Engineer: The target is an FHA domain-containing protein from Gammaproteobacteria: MENKTYIIGRRGNIELFDKTTSSRHAELVVLNDQMYLTDLDSTNGTYLMDHGKRKRFKEGYINLEQTLSFGEHVCTVRELIARAEISH

The starting binder is a nanobody, numbered sequentially rather than by an antibody scheme: QVQLQESGGGLVQPGGSLRLSCAASGFTLSDYMMSWVRQAPGEGREWVSVIAPATGRGYYVDSVKGRFTIARDNVKNTLYLLMDSLKSDDTAVYYCAKSESYYSGGSSYYWGQGTQVTVSS

The predicted pose of the binder on its target:
């Protein structure tokens, strides 16, 4: 992966189309194939999904196999990165 | 037009400290991913640190974690690299880099002329 930053949200450069997602919901940083995600004080929160349970996620390293929720929008990290290529 | 001017390099003993500056003009520094990249003699360029535009948080490669700090001053439109506990392996020309695109890195960057850091006894 190239070293990049992204804004995830309804008006981000990874664009999500869910009304529960904030305009600027989270910031993703990619540096040397490490990914760090930070919630930008979103209205409905960011969550890590594990076996049907969701846990509040403020910030931390993530990997391609994890599933996240931005408000009620659920996706894998892999899907999120793929959307970045389309949204640009 | 985009301009990046690095300064603050010099000769320092192992264990010493330096603060590098990158004065930026022609763009608003906080709108872009900004980076420090270094090149030692006979080697390729190595990414050192990036600062994320929205959070302003710094991220570092493993070799400099805990020793280097990236920071920005949006009033002065200036990027900094605070280097502590310097080692001989840190000897390199240090470049400030601006991504071409808003908020993201990519294949195209604007580079400064660099500032030499030399760590030797």
């Amino acid at each position: 992966m190239e070293n990049k930053t992204y804004i995830i949200g309804r008006r981000g450069n990874i664009e999500l189309f869910d009304k529960t997602t904030s305009s600027r919901h989270a910031e993703l940083v990619v540096l040397n194939d490490q990914m760090y995600l930070t919630d930008l004080d979103s209205t409905n929160g960011t969550y890590l999904m594990d076996h049907g349970k969701r846990k509040r996620f403020k910030e931390g390293y993530i990997n391609l196999e994890q599933t996240l929720s931005f408000g009620e929008h659920v996706c894998t990290v892999r899907e999120l990165i793929a959307r970045a290529e389309i949204s640009h | 037009q985009v301009q990046l001017q690095e300064s603050g390099g010099g000769l320092v003993q192992p264990g010493g400290s330096l603060r590098l500056s990158c004065a930026a003009s022609g763009f608003t520094l906080s709108d872009y991913m900004m980076s420090w990249v270094r090149q030692a003699p006979g080697e390729g360029r190595e990414w050192v640190s990036v600062i994320a535009p929205a959070t302003g948080r710094g991220y570092y490669v493993d070799s400099v974690k805990g020793r280097f700090t990236i920071a920005r001053d949006n009033v002065k439109n200036t990027l900094y690299l605070l280097m502590d506990s310097l080692k001989s392996d840190d000897t390199a020309v240090y470049y400030c880099a601006k991504s071409e695109s808003y908020y993201s890195g990519g294949s195209s960057y604007y580079w400064g002329q660099g500032t030499q850091v030399t760590v030797s006894s």

Where do they meet?

Analyst: Mainly on the target's strands. In the binder's CDR2, A54 and T55 hydrogen-bond to target E27, R57 forms a salt bridge with target E59, and Y59 lies against target V29 and Y36. M33 in CDR1 covers target K4 and T5, while Y103 in CDR3 meets target I7. All structures and outcomes here are computed rather than measured, so real binding may differ.

Engineer: How would you characterise the impact of the binder substitutions P53V/T55Q on the bound state?

Analyst: It is predicted to be greatly destabilised. P53 rests on target T5, and T55 hydrogen-bonds to target E27 beside T38. The variant has no reliable pose. Losing proline's rigidity or threonine's short polar side chain may unsettle CDR2.

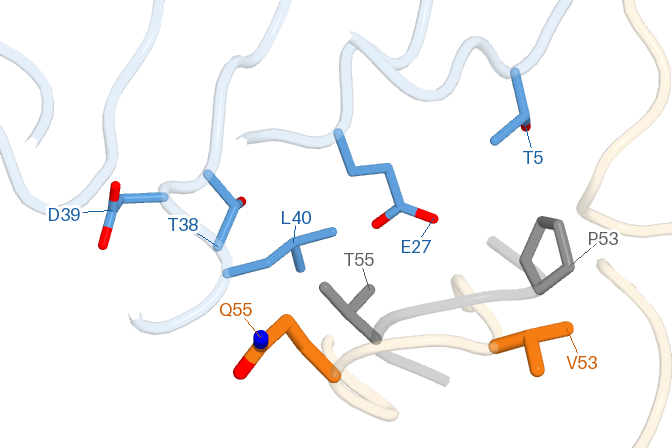
P53V/T55Q near target T5, E27 and T38, with old side chains gray, new ones orange and target residues blue. Each close-up shows one of several predicted models, with close polar atoms joined by dashes; the text follows the consensus of the predictions, so the two can differ.

Engineer: Characterise the binding outcome of M33L/S107P.

Analyst: Impaired binding is predicted, so the starting design remains the baseline. M33 contacts target K4 and T5, whereas S107 only grazes target E2. The variant cannot be placed confidently, and either substitution could be responsible.

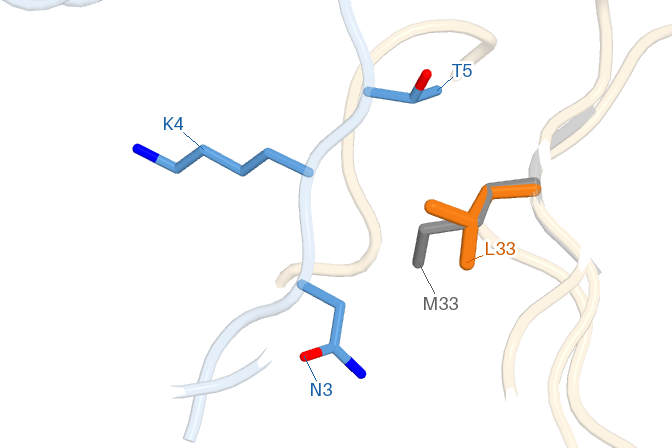
M33L beside target N3, K4 and T5.

Engineer: Does M33Q/S99L/G106D gain or lose predicted affinity against the baseline?

Analyst: It gains a great deal of predicted affinity and becomes the baseline. Q33 keeps methionine's packing and adds hydrogen bonds to the target backbone at N3 and T5, chemistry that suits an amide. L99 reaches target K4, which serine does not, while D106 makes no lasting contact.

Elsewhere, binder Y102 gains packing on target K4 and a bond to the T5 backbone, and A52 meets target E27, though P53 and Y103 lose their packing on target T5 and I7. No substitution can take sole credit.

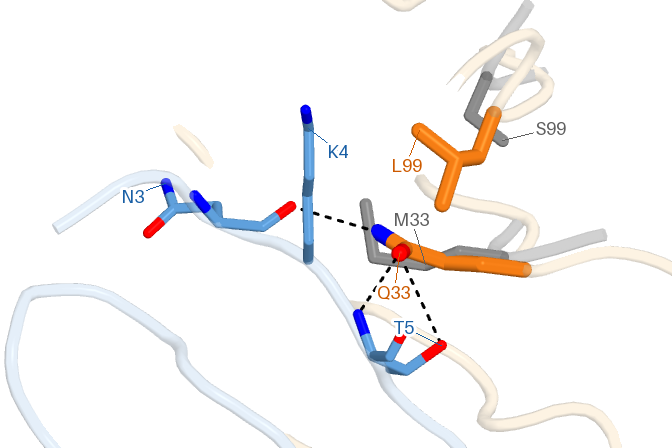
M33Q/S99L beside target N3, K4 and T5.

Engineer: Is A52Y/A54R predicted to bind less well than this new baseline?

Analyst: Yes, much weaker binding is predicted. Both alanines sit against target E27, with A54 also touching target L40. No dependable pose emerges, perhaps because there is little room for large side chains.

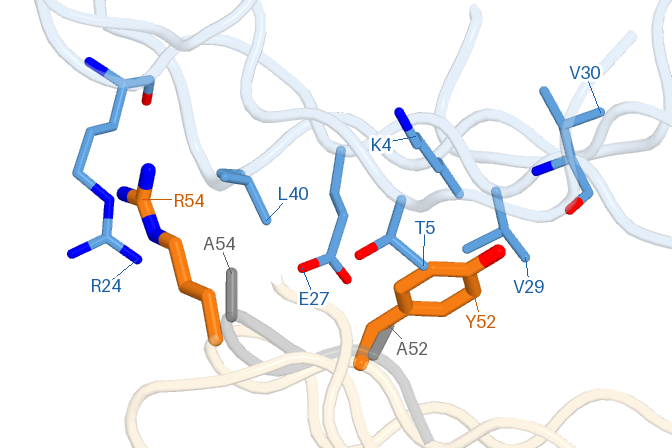
A52Y/A54R laid onto the earlier pose, near target E27, V29 and L40.

Engineer: What does P53R/Y103S do to the bound state?

Analyst: The modelled bound state is destabilised. R53 gains a backbone hydrogen bond to target E27, which proline only brushes. However, S103 lacks tyrosine's packing on target H88, and binder Y102 loses that contact too. The CDR3 losses may outweigh the new bond.

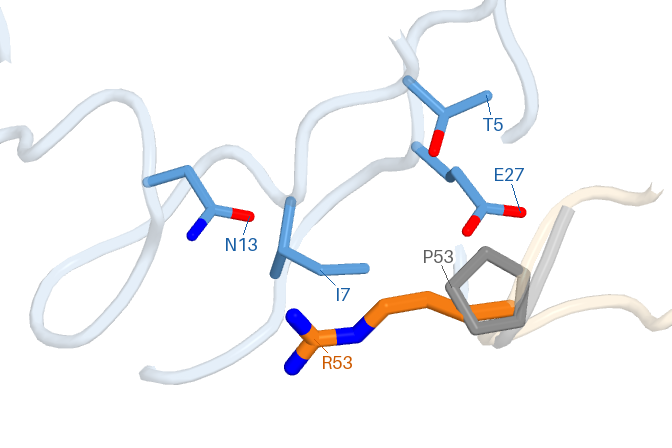
P53R near target T5, I7, N13 and E27.

Engineer: What is the binding outcome of L99N/Y103S/S108F?

Analyst: Severely impaired binding is predicted. N99 hardly reaches target K4, S103 leaves target H88, and position 108 still has no steady partner. Despite new contacts from binder P53 and G105, Q33 loses its bond to target N3, and Y102 loses its packing on target K4 and its bond to T5. Leucine may help support that cluster.

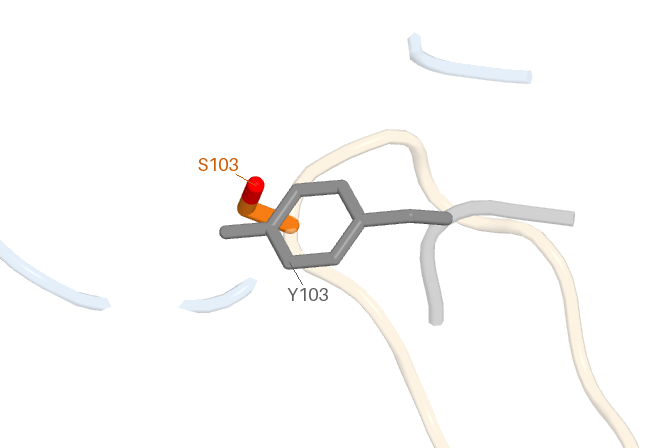
Y103S, with the old binder laid onto the new pose and no target residue close enough to draw.

Engineer: Is predicted affinity gained or lost with Q33L/L99D/S108F?

Analyst: Predicted affinity falls sharply, with no trustworthy pose. Leucine cannot reproduce the side-chain hydrogen bonds from Q33 to target N3 and T5. Aspartate could in principle pair with target K4, but it removes the nonpolar surface that L99 sets against that lysine.

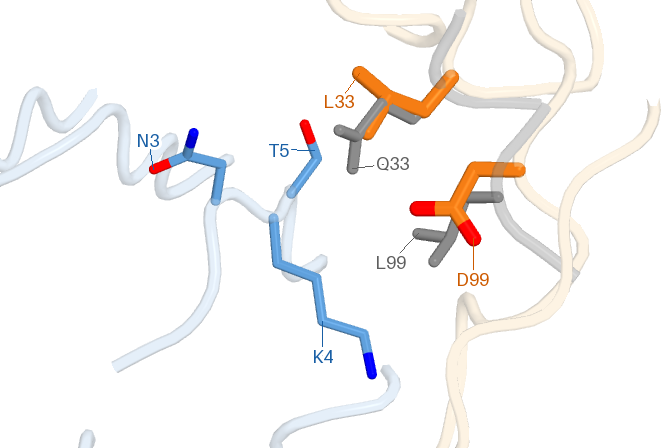
Q33L/L99D beside target N3, K4 and T5.

Engineer: Is A54F/R57N expected to bind less well than the baseline?

Analyst: Yes, far weaker binding is expected. F54 keeps the backbone bond to target E27 but shifts its packing from target E27 and L40 to I7 and R24. The short, neutral N57 loses the salt bridge to target E59 and the bond to T38. Binder Q33 and Y102 also lose bonds, suggesting that the disturbance spreads.

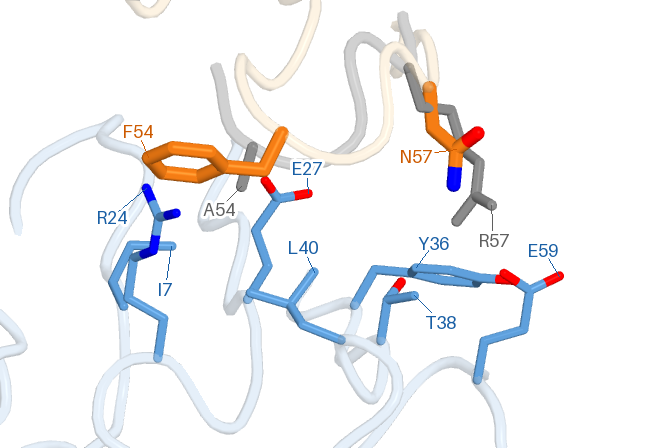
A54F/R57N among target I7, R24, E27, T38 and E59.

Engineer: How does A52H/Y103W affect the bound state?

Analyst: It is predicted to be strongly destabilised. Larger side chains replace A52 against target E27 and Y103 against target H88. Crowding is plausible, but without a credible pose that remains an inference.

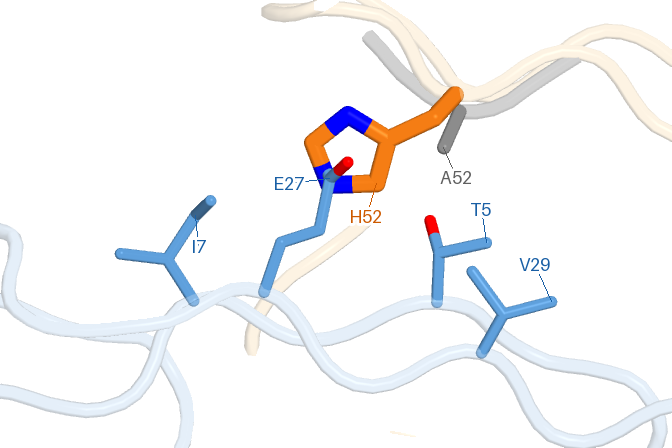
A52H laid onto the earlier pose, near target T5, E27 and V29.

Engineer: Characterise binding for Y102R/S104T/Y109R.

Analyst: Predicted binding is greatly impaired, and the pose is unresolved. Y102 packs against target K4, T5, Y6, N13 and H88, and Y109 hydrogen-bonds to the target N3 backbone, while S104 only skims target H88. Replacing the rings probably costs packing, and it puts positive charge near a lysine.

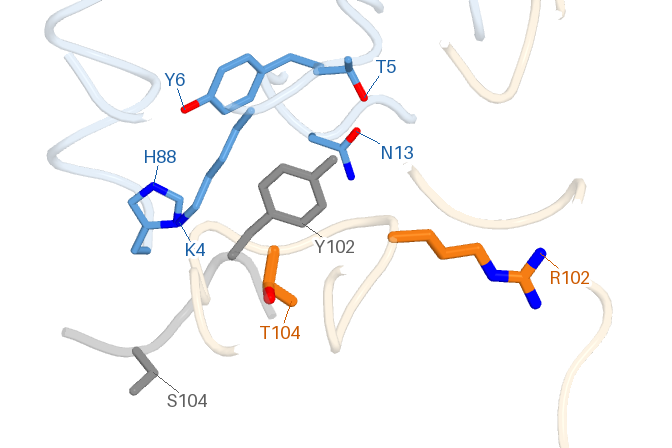
Y102R/S104T laid onto the earlier pose, near target K4, Y6, N13 and H88.

Engineer: Does R57L/L99R/Y102E gain or lose modelled affinity?

Analyst: It is predicted to lose a great deal, with no settled pose. This round removes the charge that pairs with target E59, puts arginine in place of the leucine against target K4, and takes away the broadly packed Y102 ring. Any of these could matter.

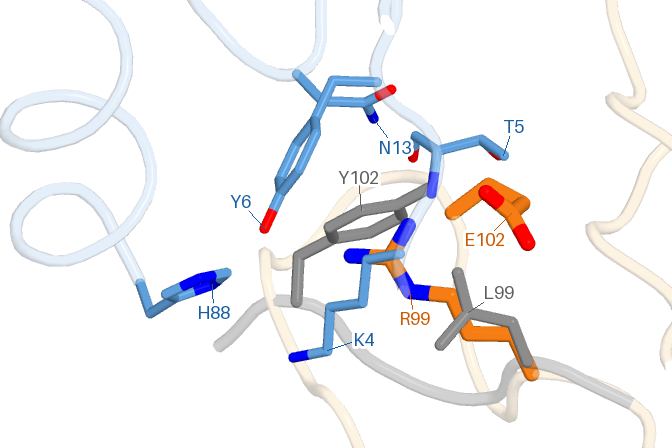
L99R/Y102E laid onto the earlier pose, near target K4, Y6 and H88.

Engineer: Is weaker binding predicted for Q33L/S101Y/Y103S?

Analyst: Yes, much weaker binding is predicted. The amide bonding to target N3 and T5 goes, as does the ring against target H88, while S101 has only a glancing contact with target K4 to lose. The variant's own contacts are too uncertain to interpret.

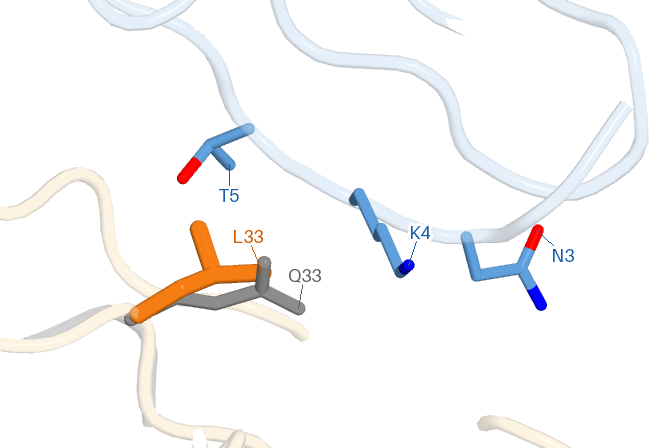
Q33L laid onto the earlier pose, beside target N3, K4 and T5.

Engineer: What is the impact of A52G/Y59L on the bound state?

Analyst: The computed bound state is greatly destabilised. Glycine gives up alanine's packing on target E27 and may loosen CDR2. L59 keeps target V29 and Y36 and adds target L31 and Y61, but binder V61 and Y102 lose their packing on target L31 and K4. Touching more residues need not mean fitting better.

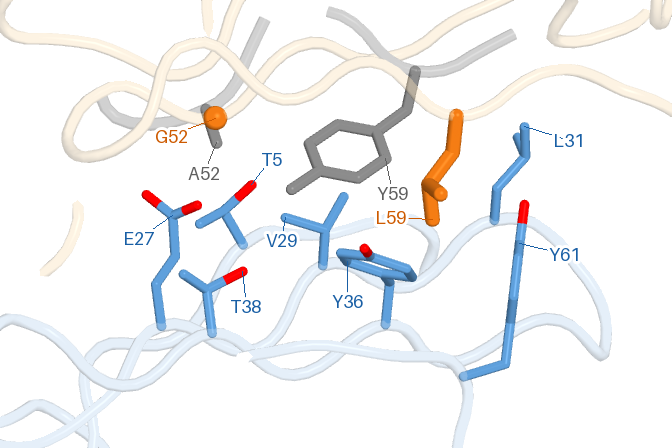
A52G/Y59L among target E27, V29, L31, Y36 and Y61.

Engineer: How does binding fare with Q33L/Y59A/Y103S?

Analyst: It is predicted to be severely impaired, with no convincing pose. The round removes side chains that bond to target N3 and T5, cover target V29 and Y36, and touch target H88. Their separate costs cannot be told apart.

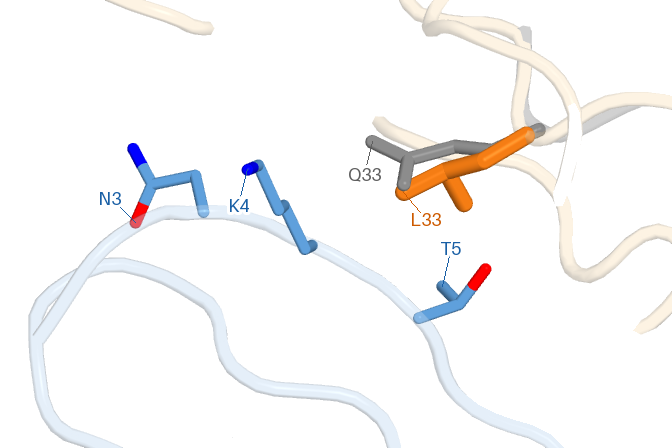
Q33L overlaid on the earlier pose, with target N3, K4 and T5.

Engineer: Does A52P/Y103G gain or lose predicted affinity against the baseline?

Analyst: It gains predicted affinity, and both substitutions carry forward. P52 extends alanine's contact with target E27 to T5 and V29, suggesting that a compact ring fills the space well. G103 trades packing on target H88 for a backbone hydrogen bond to target K4, perhaps through glycine's flexibility. Binder Y109 also gains packing on that lysine, while R57 loses its bond to target T38. Either substitution, or both, may supply the benefit.

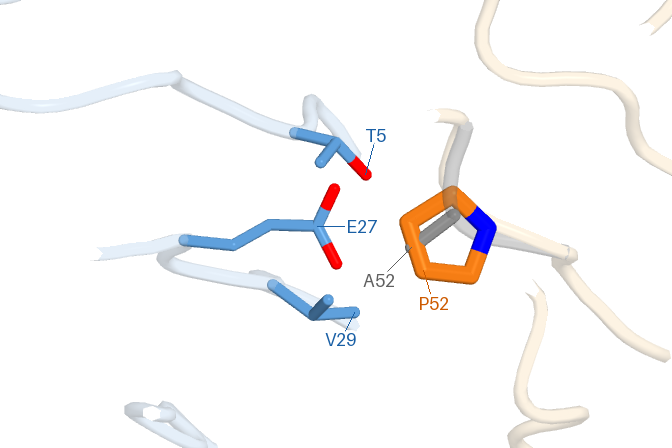
A52P beside target T5, E27 and V29.

Engineer: Would Y59V/S101Q be expected to bind less well than that baseline?

Analyst: Yes, far weaker binding is expected. V59 retains target V29 and Y36 and adds L31, while position 101 shifts from grazing target K4 to grazing N13. These local contacts explain little. The cost may lie elsewhere, as Q33 loses its bond to target N3 and Y102 its packing on target K4.

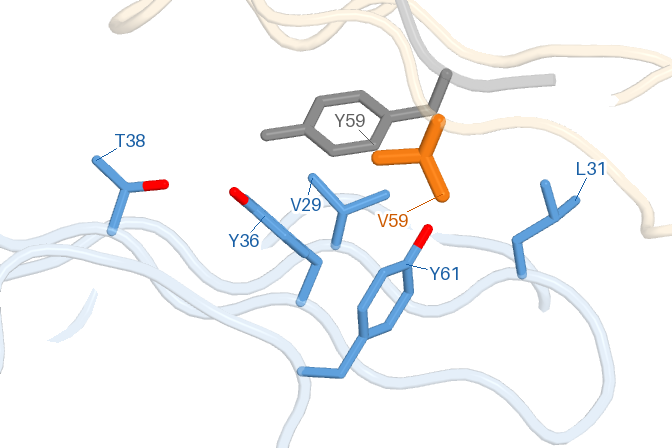
Y59V near target V29, L31 and Y36.

Engineer: Which design is best overall?

Analyst: M33Q/A52P/S99L/Y103G/G106D has a confidently modelled interface and is predicted to bind far better than the start: QVQLQESGGGLVQPGGSLRLSCAASGFTLSDYQMSWVRQAPGEGREWVSVIPPATGRGYYVDSVKGRFTIARDNVKNTLYLLMDSLKSDDTAVYYCAKLESYGSGDSSYYWGQGTQVTVSS

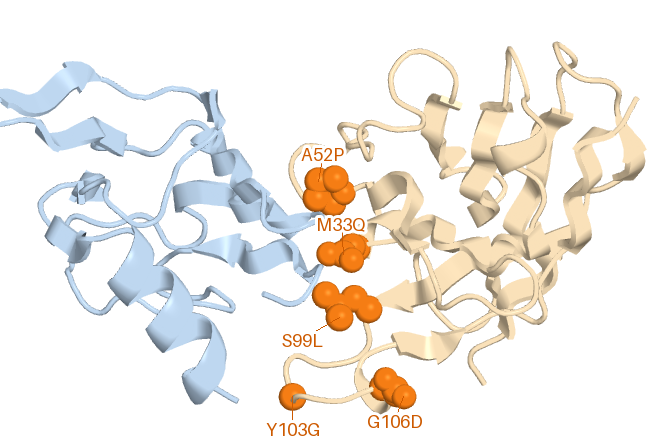
The whole final complex, target pale blue and binder pale orange, with side chains that differ from the start as orange spheres.

Engineer: What does this target want from a binder?

Analyst: The predictions favor hydrogen bonds to the target backbone from N3 to T5, with packing around target K4. The binder supplies these through an amide at 33, a nonpolar side chain at 99, tyrosines at 102 and 109, and glycine at 103.

Around target E27, they favor compact binder residues: proline at 52 and 53, alanine at 54 and threonine at 55. Beside these, they favor arginine at 57 for target E59 and tyrosine at 59 over target V29 and Y36.

They disfavor bulk at binder 52 or 54, leucine at 33, polar or charged residues at 99, charge at 102, a neutral residue at 57 and smaller aliphatic side chains at 59. Every round combines substitutions, so each single-position preference is an inference.